# A nanobody against a Xanthomonadaceae helix-turn-helix transcriptional regulator

Target sequence: MSHMHVRIRQCRRLGGFSQSGLAMATGVRRSAVAQWEKPSQGTSPSIGHLVDIALAAGVSFEWLATGRGPMRLDGLDLTPTALTQDFAMDELESRVLSSIRRLTRRNREIACRILEIMAT

Starting nanobody, numbered sequentially like the target: QVQLVETGGGLVQAGGSLRLSCATSGFTIRNLDMGWYRQAPGKERELVASITSGGSAKYADSVKGRFTISRDNAKNTISLEMNSLKPDDTAVYYCNIITKFDREKDNWGQGTQVTVSS

Here is the predicted structure of the unmutated complex.
């Protein structure tokens, strides 16, 4: 599997984003995007920023976060039927992504902080 | 780099119509919420219309029923159809990404001047 910094750059470039463009789309400074893309001793995006990257670039959160599964949703709606047929083991992740899309930015950040705590 | 190019402004009499267009580069609008803003001399820039990635539009009360925002993801453009224009609509109009963060943006375009005469 590729490293996360490689996947972030890959989805940014293929999604048609400059570093400044992705920074604006995710509400960070350009320098934060540069740090996310550093091969070593960079910073990792928060889960909330990974969701924002995936939504903006139209890529799978599972692929972006883990390197597993296909990169692109290829115009797939986040309906359970399409995601269930393609990635049965990813059904929970698809439901989380769909739910997060309906939240305000503030509530999205809260949910992501809870998930980060639980993942430790 | 991010680039936003607004076109379609001009001088129009009250009651007239204009259609603004915004060409974007450095990002892809398909999955982003986009908006039109305007700034009159001596006033702060204000959001007048927004459109979600799914195509749902919202409008400021002052323009509701007169303005229509639309998007064309294949061309990476958004548009603003302005009807029943009033002198109070006179401003420079700008497009941009809608974000919920209060960050200074350094990616504004030049804008397009709309002047509505009585």
């Amino acid at each position: 599997m590729s490293h996360m910094h490689v996947r972030i750059r890959q989805c940014r470039r293929l999604g048609g984003f400059s570093q400044s463009g992705l920074a604006m789309a995710t509400g960070v400074r350009r320098s934060a995007v540069a740090q996310w893309e550093k091969p070593s001793q960079g910073t990792s995006p928060s889960i909330g920023h990974l969701v924002d990257i995936a939504l903006a670039a139209g890529v799978s959160f599972e692929w972006l976060a883990t390197g597993r599964g296909p990169m692109r949703l290829d115009g797939l709606d986040l309906t359970p039927t399409a995601l269930t047929q393609d990635f049965a083991m990813d059904e929970l992740e698809s439901r989380v992504l769909s739910s997060i899309r309906r939240l305000t930015r503030r509530n999205r950040e809260i949910a992501c902080r809870i998930l980060e705590i639980m993942a430790t | 780099q991010v680039q936003l190019v607004e076109t379609g402004g001009g001088l129009v009499q009250a009651g007239g119509s204009l259609r603004l267009s915004c060409a974007t580069s450095g990002f892809t609008i398909r999955n982003l919420d986009m908006g039109w803003y305007r700034q009159a001399p001596g006033k702060e820039r204000e959001l007048v219309a927004s459109i979600t990635s799914g195509g749902s539009a919202k409008y400021a009360d002052s323009v509701k029923g007169r303005f229509t925002i639309s998007r064309d993801n294949a061309k990476n453009t958004i548009s603003l159809e302005m009807n029943s224009l009033k002198p109070d609509d006179t401003a420079v109009y700008y497009c941009n990404i809608i974000t919920k963060f209060d960050r200074e943006k350094d990616n504004w375009g030049q804008g397009t001047q709309v002047t509505v005469s009585s």

All structures and outcomes here were computed by a model, and none was measured in an experiment.

## CDR3 and the surface around target V51

For this binder, K100F was predicted to help binding. The CDR3 lysine had rested against target R105, an awkward pairing of positive charges. The phenylalanine packed instead on target V51, with a backbone hydrogen bond to target D52. The pose shifted: CDR1 lost its hydrogen bonds to target G15 and S18, while binder I97, T99 and F101 found new packing. An uncharged residue apparently let CDR3 settle in, and this candidate became the parent.

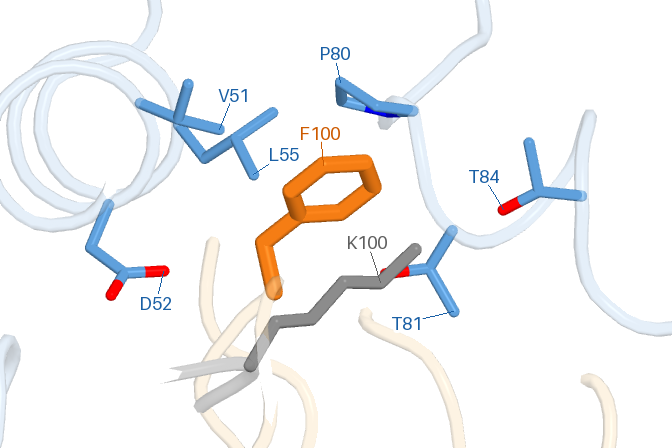
K100F near target V51, D52 and L55, with the old binder laid onto the new pose, the old side chain gray, the new one orange and target residues blue. In every panel, a dashed line is a polar contact in that particular model; the text goes by what most predictions agree on, which may be fewer bonds.

Against the target, the D106F variant was predicted to perform far worse than the parent. The CDR3 aspartate had packed on target R29 and hydrogen-bonded to its backbone, a bond that a phenyl ring cannot make. That loss may have mattered, but the model could not place the variant reliably.

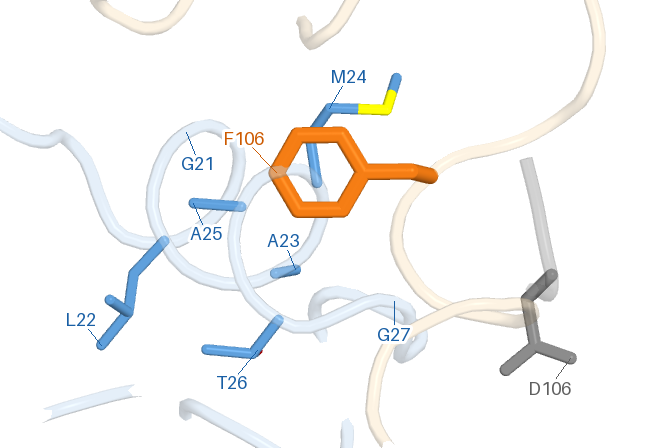
D106F laid onto the parent's pose, with target G21 through G27.

The next candidate, F100A/D102G, came out as affinity-enhancing in the prediction. Alanine kept both the packing on target V51 and the backbone bond to D52, so neither needed a ring. Binder D102 had had no stable partner, whereas the glycine's backbone bonded to target R105. Binder V2 and F27 gained packing, and binder D33 reached target R101. I couldn't divide the credit between the mutations, and both were carried forward.

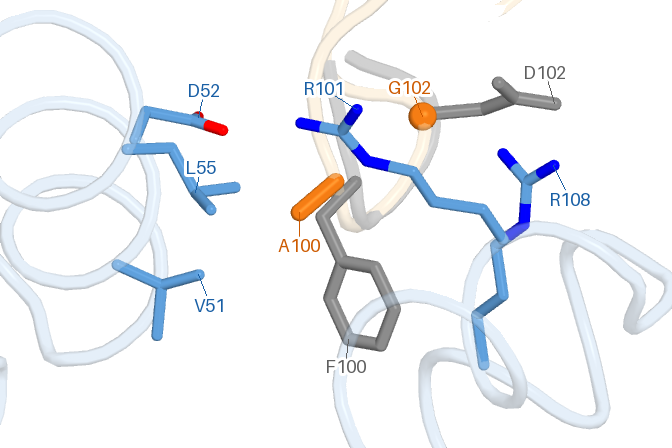
F100A/D102G with target V51, D52, L55, R101 and R108, the old binder laid onto the new pose.

By the model's reckoning, L32T/F101Y was a far weaker binder than the parent, with no dependable pose. In CDR1, L32 had packed on target A25 and A56. In CDR3, F101 had nestled among target G48, V51, I100, R108 and C112. Each mutation brought a hydroxyl to a largely nonpolar contact, so either could have been responsible.

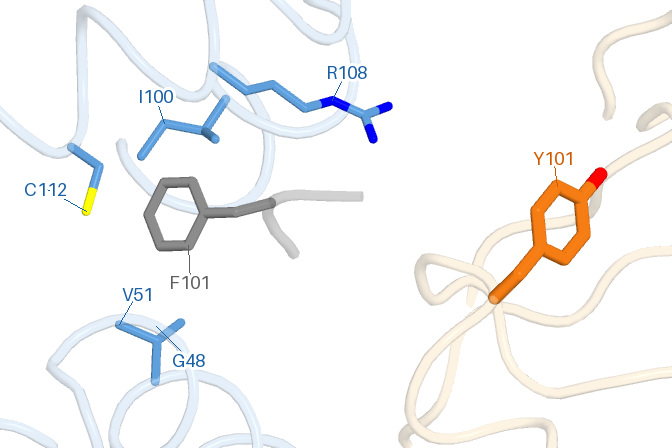
F101Y laid onto the parent's pose, with target G48, V51, I100, R108 and C112.

## CDR3 along the target's G27 loop

D106F came up again on this parent, and if I had to sum up the prediction, it'd be much worse. Here the aspartate had packed on target V28 and R29 and made a backbone-to-backbone bond with G27. Phenylalanine could in principle have kept that bond, yet no convincing pose emerged, and the contacts didn't say why.

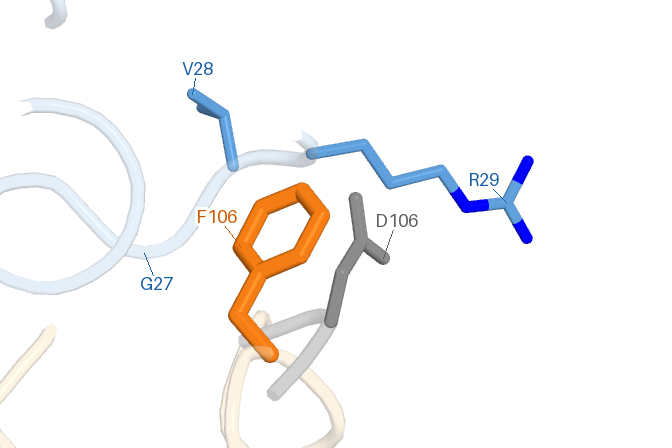
D106F laid onto the parent's pose, with target G27, V28 and R29.

R103L was predicted to hinder binding severely. This CDR3 arginine had formed a salt bridge with target D52, hydrogen-bonded to the backbone of target T26, and both bonded to and packed on target H49. Leucine offered neither charge nor side-chain hydrogen bonds, which probably explained why the model could no longer settle on a pose.

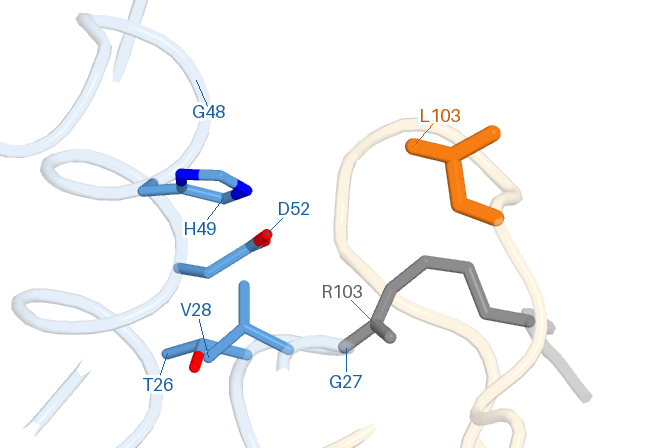
R103L with target T26, G27, V28, G48, H49 and D52.

Against the target, K105P performed better than the parent in the model. The CDR3 lysine had packed on target G27, and the proline only grazed it. Around it, though, binder I97 gained packing on G27, and binder R103 traded its contacts with target H49 for a hydrogen bond to the G27 backbone. Proline restricts the backbone, so my inference was that it held CDR3 in a useful shape. This candidate became the parent.

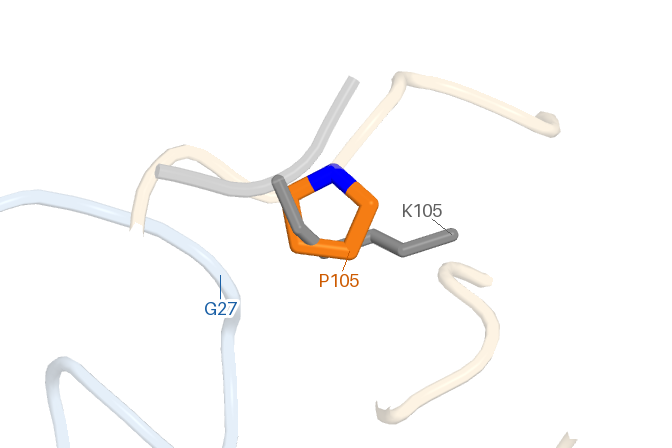
K105P beside target G27.

Variant P105V was then predicted to be affinity-lowering. Valine packed on target G27 more fully than proline had, and binder I97 and R103 picked up packing on target T26 and H49, but binder A100 lost target V51. Lysine and valine had now both touched G27 more and fared worse, suggesting that loop shape mattered more here than direct contact.

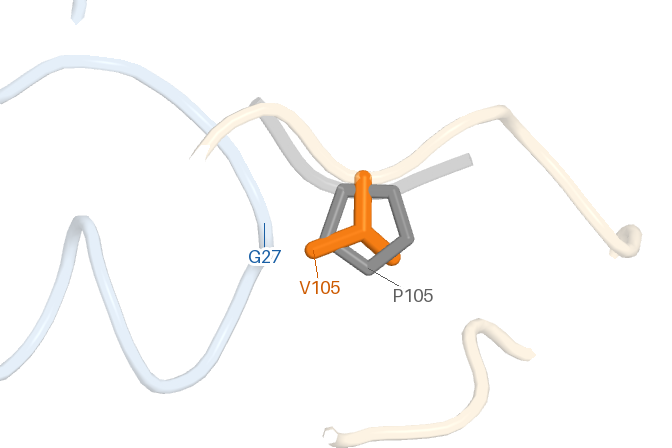
P105V beside target G27.

By the model's reckoning, K58R/D106F was about as good a binder as the parent. In CDR2, K58 had skimmed target R101 and R102, and the arginine skimmed only R102. This time F106 kept the backbone bond to target G27 and the packing on V28 and R29, although binder I97 lost G27. Perhaps P105 made the loop more tolerant, but K58R had come along too, so the cause stayed open. Neither mutation was kept.

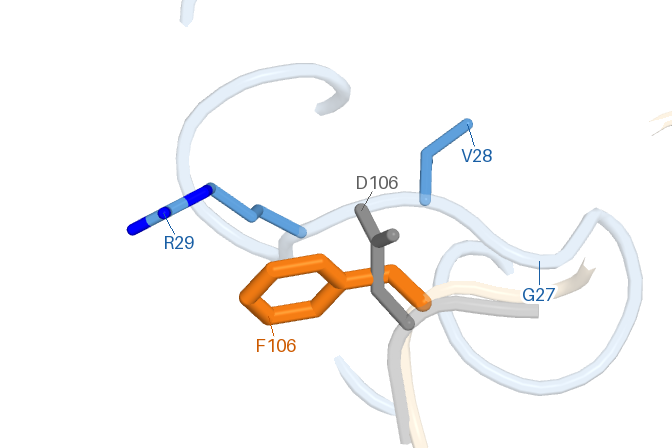
D106F with target G27, V28 and R29.

## The CDR3 tip and its neighbours

My verdict on the prediction for T28S/A100G would be far worse. In CDR1, threonine had packed on target F17, which serine hardly reached. Glycine at binder position 100 kept the backbone bond to target D52 but lost the packing on V51, and binder F101 lost V51 too. Each mutation removed a methyl group from a contact, and glycine may also have loosened the loop, so I couldn't blame just one.

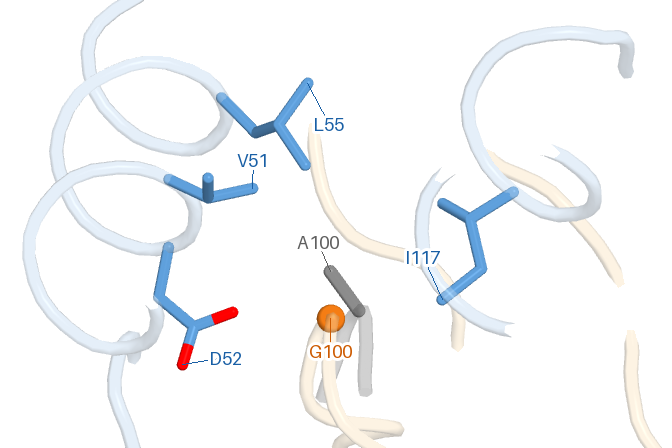
A100G with target V51, D52, L55 and I117.

For this binder, D33R/F101M hindered predicted binding. The CDR1 aspartate had formed a salt bridge with target R101, while the arginine, now matching it in charge, found no lasting partner. Binder F101 had packed on target G48, V51, I100 and C112; methionine only brushed G48, I114 and I117, and the pose moved. Both losses were plausible causes.

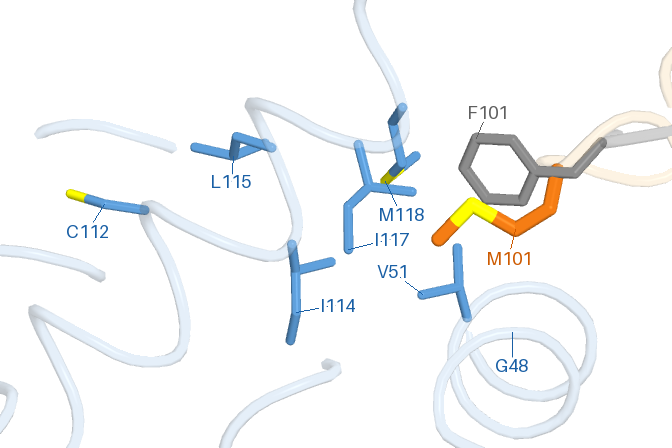
F101M with target G48, V51, C112, I114, L115, I117 and M118.

F101S was predicted to perform far worse against the target than the parent. Serine held none of the ring's contacts, the pose shifted, and binder T99 came away from target D52. As a single mutation, this spoke directly to the value of F101: a small polar side chain apparently could not fill that hydrophobic pocket.

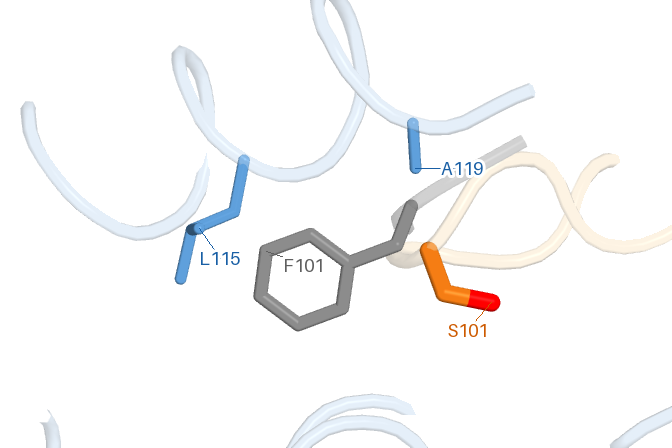
F101S with target L115 and A119, the old binder laid onto the new pose.

Variant A100L came out as strongly affinity-lowering in the model. Like alanine, leucine packed on target V51 and made the backbone bond to D52. Binder I97 gained target T26, but binder F101 lost V51, so the branched side chain may have displaced its neighbour. It was hardly a simple size limit, since phenylalanine had beaten lysine here in an earlier background.

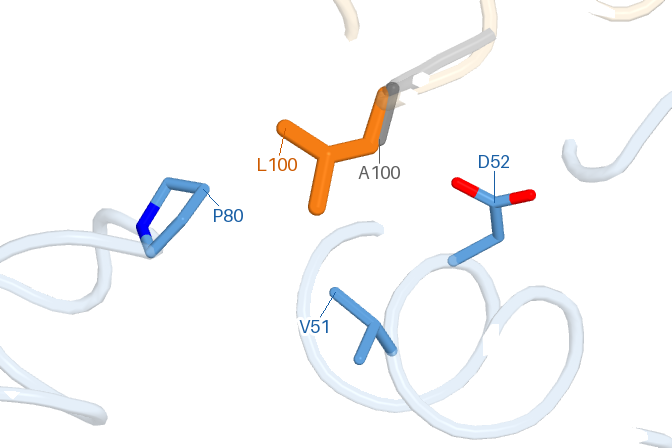
A100L with target V51, D52 and P80, the old binder laid onto the new pose.

The model reckoned F101I/N107L a much weaker binder than the parent. Isoleucine kept only target G48 of the ring's partners. At the end of CDR3, N107 had packed on target M24 and hydrogen-bonded to the V28 backbone; leucine packed on M24 and R29 but gave up the bond. Binder V2 also lost target G21. An underfilled pocket, the missing bond, or both could have accounted for it.

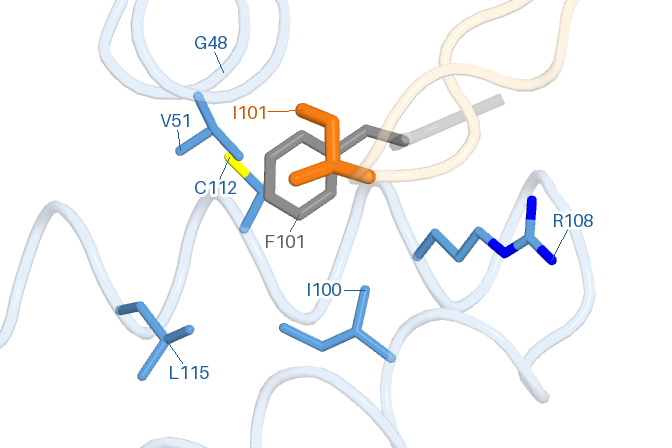
F101I with target G48, V51, I100, R108, C112 and L115.

If I had to sum up the prediction for G102E in a word, it'd be worse. The glycine had lain lightly against target R105 and R108. You might have expected glutamate to pair with those arginines, but it made no consistent contact, just like the original aspartate. The turn may have needed glycine's backbone freedom more than a complementary charge.

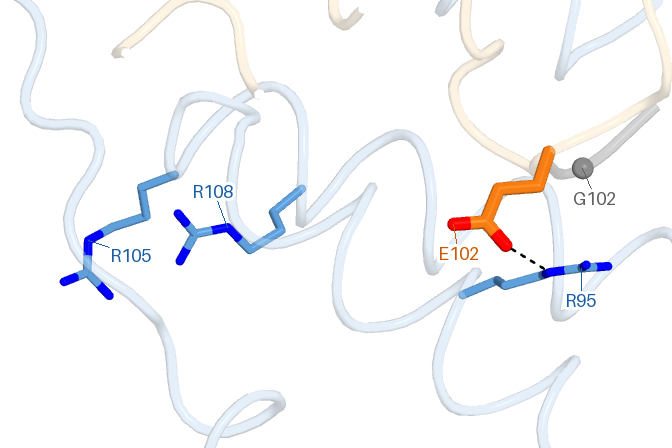
G102E with target R95, R105 and R108.

For this binder, A100K/P105K was expected to hinder binding badly. With both starting lysines restored, the model found no trustworthy pose to replace the one in which A100 met target V51 and D52 and P105 grazed G27. An earlier parent had differed from this candidate only by alanine at 100 and had held a pose, which pointed to K100 as a liability beside nonpolar V51.

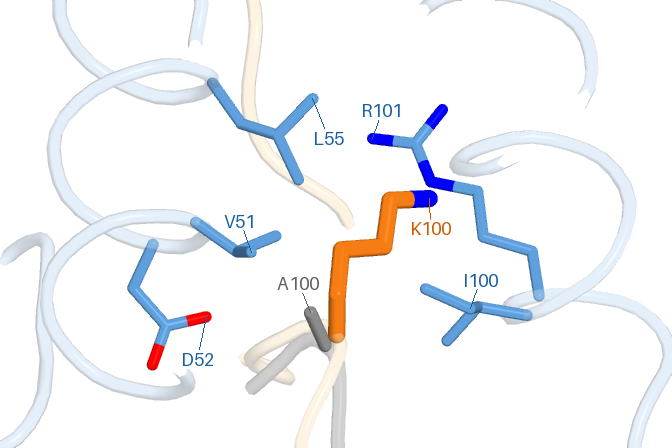
A100K laid onto the parent's pose, with target V51, D52, L55, I100 and R101.

Against the target, R103F performed far worse than the parent in the prediction. The arginine's salt bridge to target D52 and its bonds to the T26 and G27 backbone disappeared, and the ring lay on target R108 and E109 in a shifted pose. Binder I97 lost target G27, and binder F101 lost V51. As with leucine, a hydrophobic side chain seemed unable to replace that polar network.

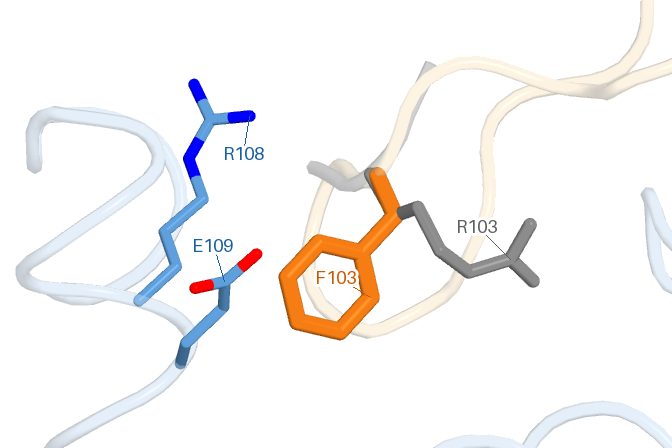
R103F with target R108 and E109, the old binder laid onto the new pose.

Variant F101W was predicted to be affinity-lowering. Tryptophan kept target G48 and reached I47 and L115, but no longer packed on V51, I100 or C112. The larger ring probably could not sit where phenylalanine had, and the parent stayed in place.

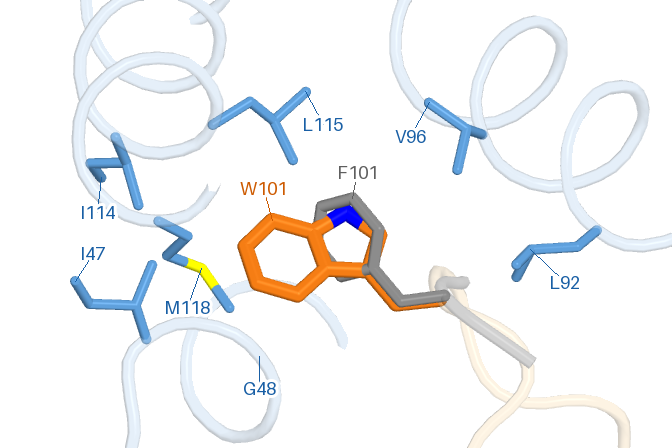
F101W with target I47, G48, L92, V96, I114, L115 and M118, the old binder laid onto the new pose.

## The whole interface

The best design was the K105P candidate, carrying K100A/D102G/K105P relative to the start. It was predicted to bind far better than the starting nanobody, with a confidently modelled interface.

Final sequence: QVQLVETGGGLVQAGGSLRLSCATSGFTIRNLDMGWYRQAPGKERELVASITSGGSAKYADSVKGRFTISRDNAKNTISLEMNSLKPDDTAVYYCNIITAFGREPDNWGQGTQVTVSS

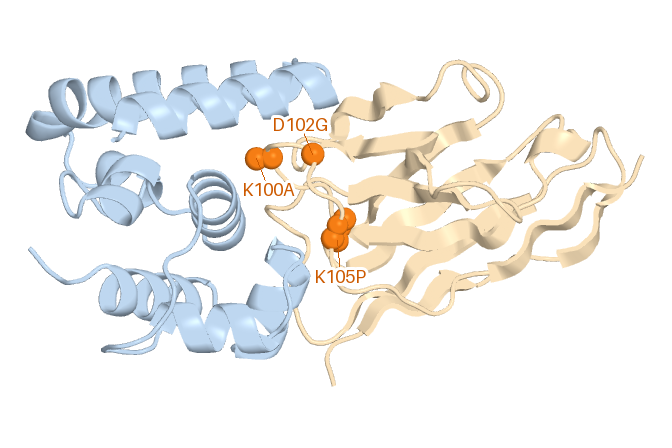
The final complex, with the target pale blue, the binder pale orange and side chains that differ from the start as orange spheres.

So what did this target want? The predictions favored two CDR3 anchors: phenylalanine at 101, in the pocket of target G48, V51, I100 and C112, and arginine at 103, tying target D52 to the T26 and G27 backbone. Around them, they favored alanine at binder position 100 against target V51, glycine at 102 and proline at 105, probably in part for the shape these gave the loop.

The supporting contacts were less cleanly tested. The final model had nonpolar binder V2, L4, F27, L32 and I97 covering the target surface around M24 and A25, with binder T28 on target F17 and N31 on A56. Acidic binder D33 paired with target R101, while binder D106 and N107 hydrogen-bonded to the backbone of the target's G27 loop.

The predictions argued against lysine or leucine at binder position 100, a small polar residue or larger ring at 101, glutamate at 102, hydrophobic residues at 103, and lysine or valine at 105. Phenylalanine at 106 was tolerated only alongside P105 and R58, and brought no predicted gain.